Mutating a nanobody against a Flavobacteriales phage protein

The target was a phage protein from Flavobacteriales: MKRQNKYRKFQLQQKNIEALEKENSRFKRVYSEYENMSNELWNLENSNGEPVPDDFINAMVLQASYLEDEIEDWLLQFNEKKTKIQH

The starting nanobody, numbered sequentially along its chain, was: QLQLVESGGGLVQAGGSMRLSCAASGFILKQPMGWHRQAPGKQRELVAKIVRHRTTYDDSVKGRFTISRDNTKNTVYLQMNSLKVEDTAVYYCAALYATESGVRRYWGQGTQVTVSS

All structures and effects on binding described here were computed predictions, and none was measured.

With E100F, in the binder's CDR3, predicted affinity for the target fell. Glu100 had only grazed target Arg29, and the mutant could not be placed reliably on the target. The acid may have offered a loose charge attraction that phenylalanine lacked.

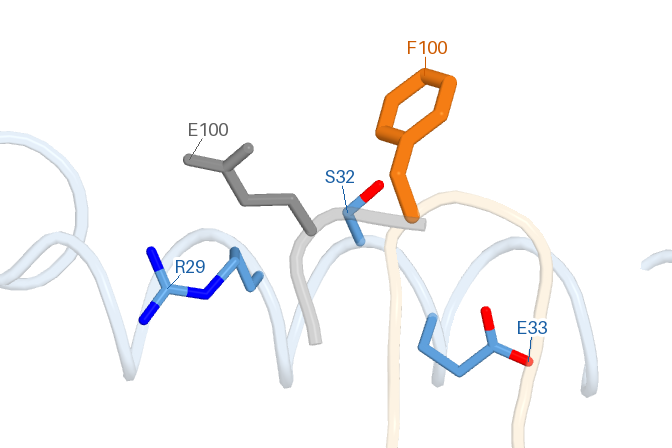
E100F overlaid on the earlier pose, with the old side chain gray, the new one orange and target Arg29, Ser32 and Glu33 blue. Each close-up shows one of several predicted models, with close polar atoms joined by dashes; the discussion ignores those that don't recur across predictions.

The binder was next modified through R54Y, and its computed affinity dropped. In CDR2, Arg54 had lain against target Asp69 and formed a salt bridge with Glu72. The tyrosine variant had no dependable pose, plausibly because a neutral ring could not pair with these acids.

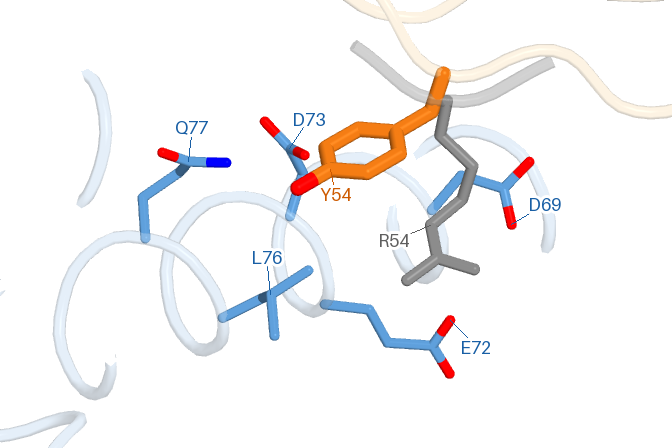
R54Y overlaid on the earlier pose, near target Asp69, Glu72 and Asp73.

Relative to the running best, R52K with E100G weakened the predicted association. Arg52 of CDR2 had rested against target Glu70, Asp73 and Trp74, forming a salt bridge with Asp73. Lysine kept the charge but not the flat guanidinium group, while glycine removed the acid near target Arg29. No clear pose emerged, and neither mutation could be blamed alone.

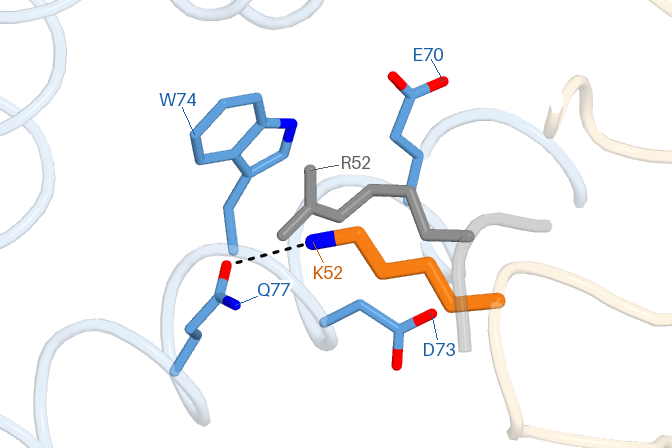
R52K beside target Glu70, Asp73 and Trp74.

With R52Q, modelled affinity declined. Glutamine could offer hydrogen bonds but no positive charge for target Asp73, a likely cost, although the variant's placement was too uncertain to show its contacts.

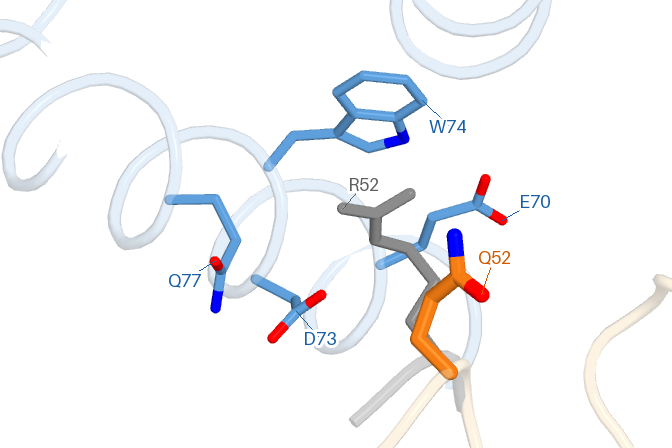
R52Q overlaid on the earlier pose, near target Glu70, Asp73 and Trp74.

The next round combined K49R and L96Y, and expected affinity fell. Lys49 of CDR2 had hydrogen-bonded to target Ser65, touched Tyr66 and paired with Asp69, while Leu96 of CDR3 had nestled against target Gln63, Tyr66 and Leu67. Either larger replacement might have crowded this helix, but no reliable pose was available to tell.

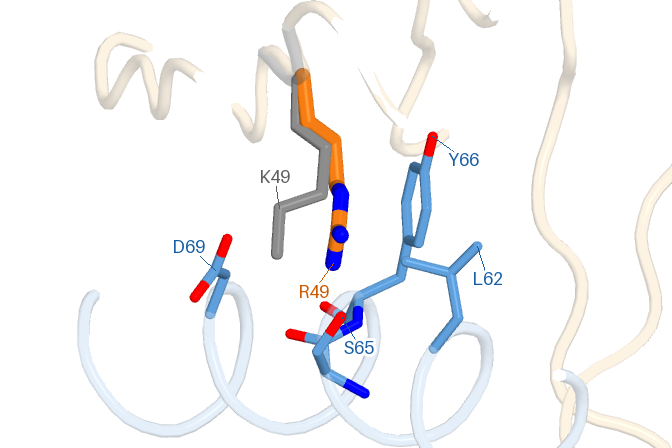
K49R overlaid on the earlier pose, near target Ser65, Tyr66 and Asp69.

Compared with the running best, R54G weakened the computed association. Glycine removed the side chain that had reached target Asp69 and Glu72, and the complex became ill defined. Together with R54Y, this suggested that the site favored a positive charge.

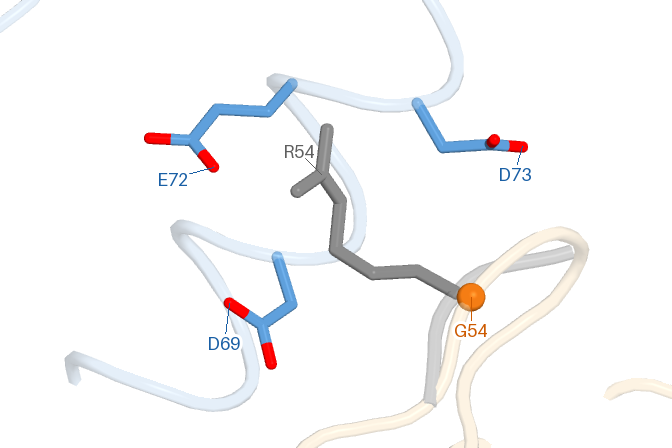
R54G overlaid on the earlier pose, near target Asp69, Glu72 and Asp73.

With R52Y, predicted affinity went down. A ring might have seemed suited to target Trp74, but it could not replace the salt bridge to Asp73, and no convincing pose resulted. The starting design remained the running best.

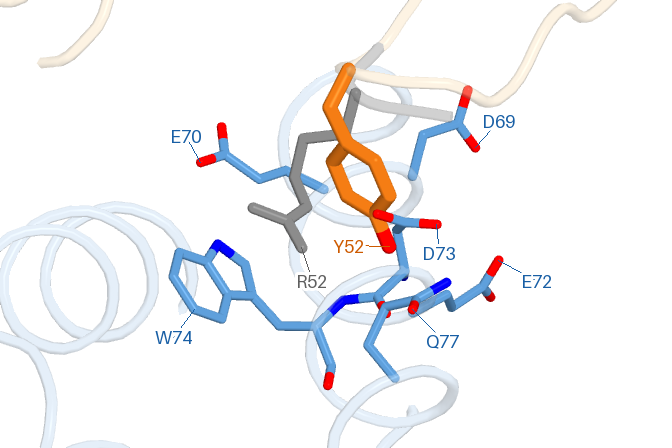
R52Y overlaid on the earlier pose, near target Glu70, Asp73 and Trp74.

The binder was then altered through A98V, and its predicted affinity rose sharply. Ala98 of CDR3 had scarcely reached target Arg26 and Val30, whereas Val98 made a backbone hydrogen bond to Arg26. Elsewhere, binder Arg54 gained a salt bridge to target Asp69, and binder Arg105 a hydrogen bond to the backbone of target Ala59. The branched side chain may have steadied the loop and seated the whole binder better. A98V was carried forward.

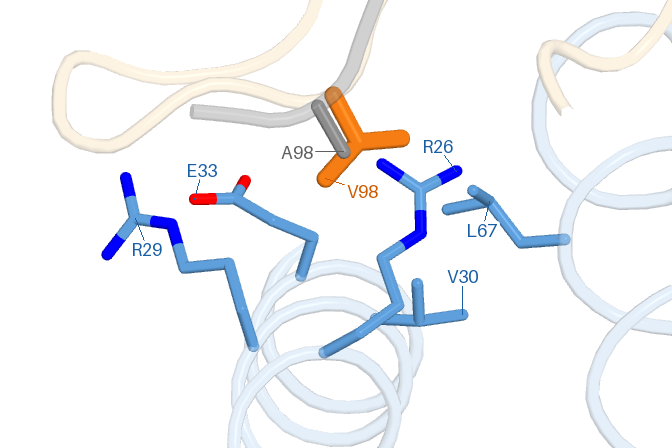
A98V beside target Arg26, Arg29 and Val30.

Relative to the new running best, R52G with T56N weakened the modelled association. In CDR2, Asn56 preserved threonine's hydrogen bond to target Asp69, but Gly52 retained only a faint contact with target Asp73, and binder Arg54 lost its hold on Asp69. Removing Arg52 seemed the likelier cause, though the mutations were not separated.

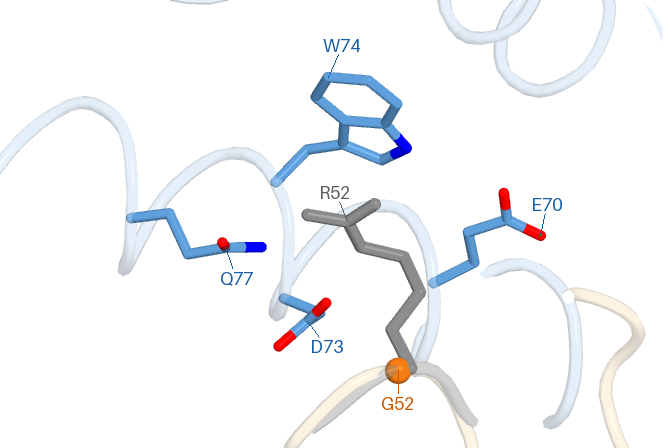
R52G beside target Glu70, Asp73 and Trp74.

With P32Y, computed affinity fell steeply. Pro32 of CDR1 had sat against target Tyr66, and the mutant found no trustworthy placement. The compact, rigid proline probably provided a fit or loop shape that bulky tyrosine could not.

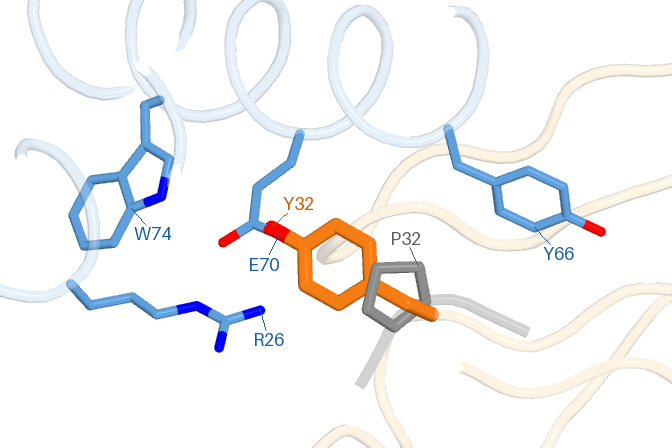
P32Y overlaid on the earlier pose, near target Arg26, Tyr66 and Glu70.

When the binder received R52M, its expected affinity decreased. Methionine still lay against target Glu70, Asp73 and Trp74, but the salt bridge to Asp73 was gone, as were the bonds from binder Arg54 to target Asp69 and binder Arg105 to target Ala59. Packing alone appeared insufficient on this acidic patch.

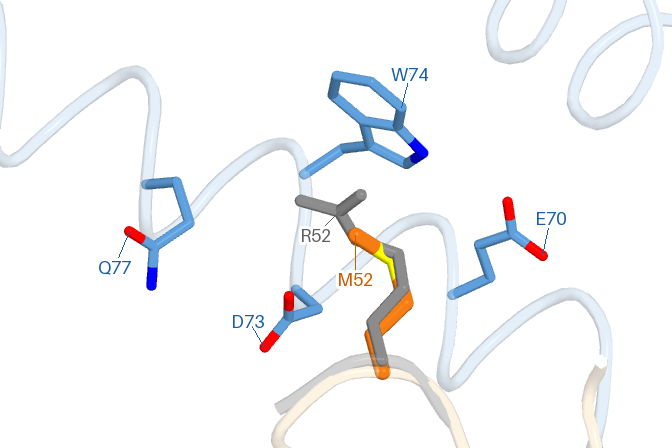
R52M beside target Glu70, Asp73 and Trp74.

Against the running best, K30D strengthened the predicted association. This CDR1 position only skirted target Arg26 before and after, so reversing its charge may have turned a distant repulsion into attraction. Binder Val98 also came to rest on target Arg29, and binder Lys49 gained a hydrogen bond to the backbone of target Ser65. K30D was kept.

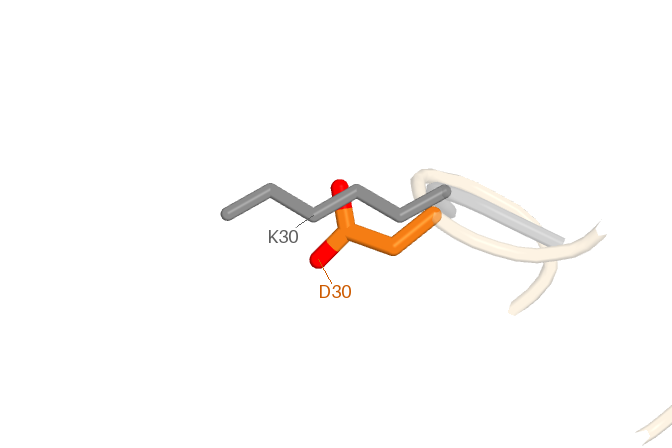
K30D, with no target residue near enough to be drawn.

With Y97R and R105F together, both in CDR3, modelled affinity rose. Position 97 had no consistent target contact in either form. Phe105 exchanged arginine's hydrogen bond to target Gln63 for packing against Gln63 and Tyr66. The backbone of binder Gly34 gained a hydrogen bond to target Tyr66, and framework Gln43 reached target Asp54 and Asn58, although binder Lys49 lost its hydrogen bonds to target Ser65. Both mutations were carried forward, their separate shares unknown.

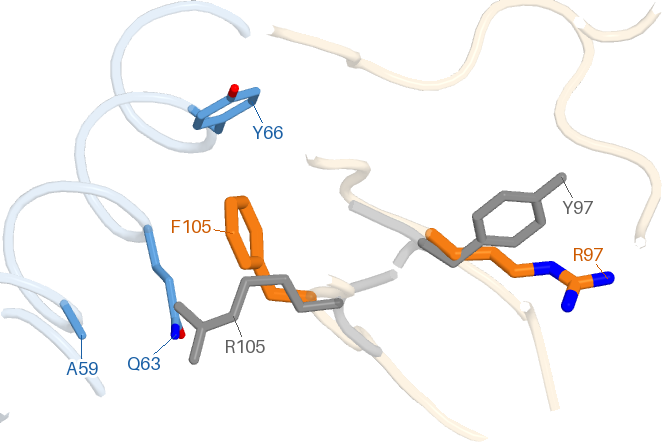
R105F and Y97R, with target Ala59, Gln63 and Tyr66.

The next modification was M33R, and computed affinity held about steady. Both side chains at this CDR1 position merely brushed target Tyr66. The neighboring Gly34 lost its hydrogen bond to that tyrosine at no evident cost, and the running best kept Met33.

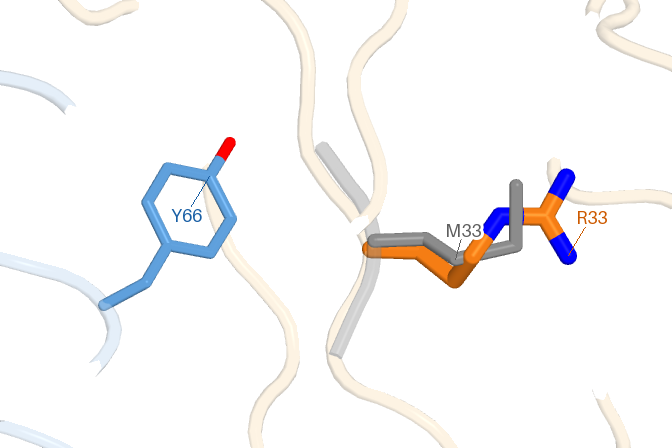
M33R beside target Tyr66.

Relative to the running best, I28T with M33A weakened the expected association. In CDR1, position 28 made no lasting target contact and position 33 remained marginal to target Tyr66. Binder Val51 and Arg52 slipped off target Glu70 while other contacts formed. These shifts did not clearly explain the loss, and the pair was dropped.

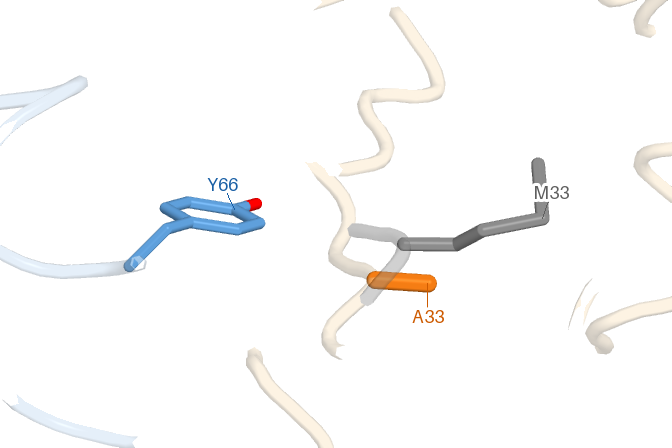
M33A beside target Tyr66.

With F105S, predicted affinity stayed roughly where it was. Serine replaced the ring's packing with a hydrogen bond to target Gln63. Binder Lys49 and Arg54 regained bonds to target Ser65 and Asp69, respectively, while binder His36 lost packing against target Tyr66. Gains and losses may have cancelled, and Phe105 stayed.

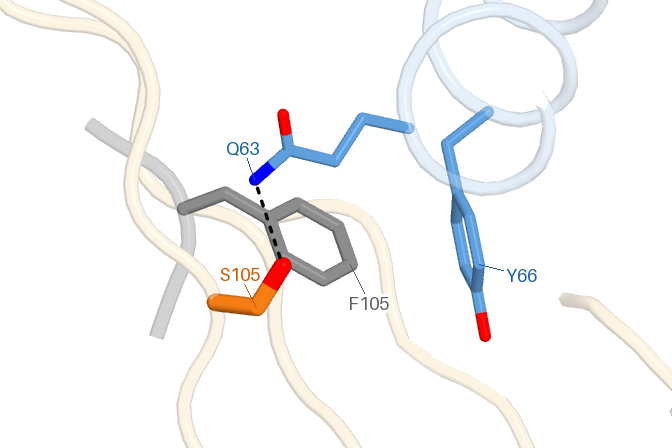
F105S beside target Gln63 and Tyr66.

The same position was changed through F105Q, and modelled affinity again held about level, leaving the running best in place. Glutamine made only glancing contact with target Leu62, Gln63 and Tyr66. Since three dissimilar side chains served about equally, the earlier paired gain probably owed less to the ring than to removing Arg105, introducing Y97R, or both.

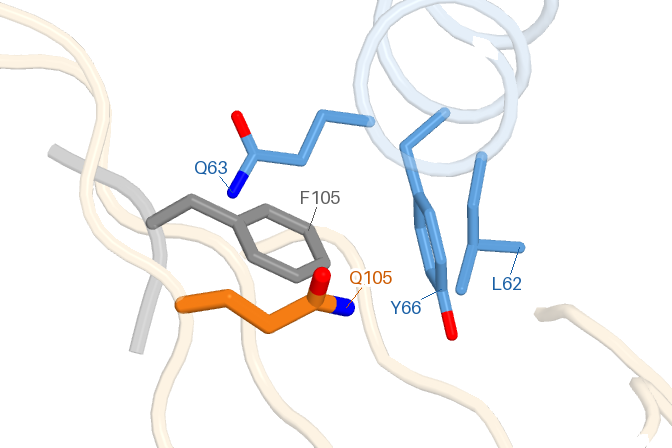
F105Q beside target Leu62, Gln63 and Tyr66.

Compared with the running best, G34L greatly weakened the predicted association. Gly34 of CDR1 had brought its backbone close enough to hydrogen-bond with target Tyr66, and the mutant had no credible pose. Because M33R had lost that bond harmlessly, crowding or distortion by leucine seemed the better explanation.

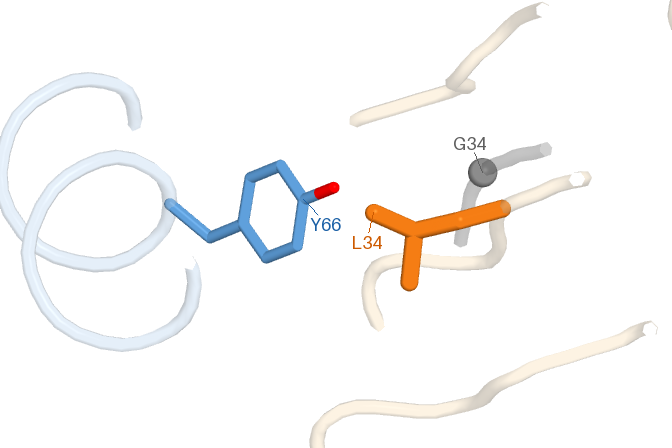
G34L beside target Tyr66.

The best design overall carried K30D, Y97R, A98V and R105F, and was predicted to bind far better than the start: QLQLVESGGGLVQAGGSMRLSCAASGFILDQPMGWHRQAPGKQRELVAKIVRHRTTYDDSVKGRFTISRDNTKNTVYLQMNSLKVEDTAVYYCAALRVTESGVRFYWGQGTQVTVSS

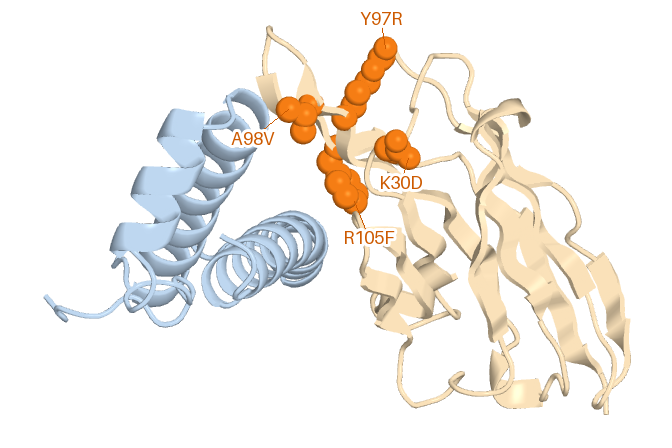
The whole final complex, with the target pale blue, the binder pale orange and the side chains that differ from the start as orange spheres.

Taken together, the predictions favored a binder that met the target's acidic Asp69, Glu70, Glu72 and Asp73 with a basic CDR2. Binder Lys49, Arg52 and Arg54 supplied salt bridges, supported by hydrogen bonds from His53 and Thr56. Around target Leu62, Tyr66 and Leu67, they favored a close fit from binder Pro32, Gly34, His36 and Leu96. Near target Arg26, Arg29 and Val30, they preferred valine to alanine at binder position 98, the largest gain, and acidic side chains at 30 and 100.

Binder position 105 accepted phenylalanine, serine or glutamine, and position 33 tolerated arginine. The changes to avoid, by these predictions, were neutral replacements for Arg52 or Arg54, a lysine at 30 near the target's arginines, phenylalanine at 100 and, above all, bulky side chains at 32 or 34 beside target Tyr66.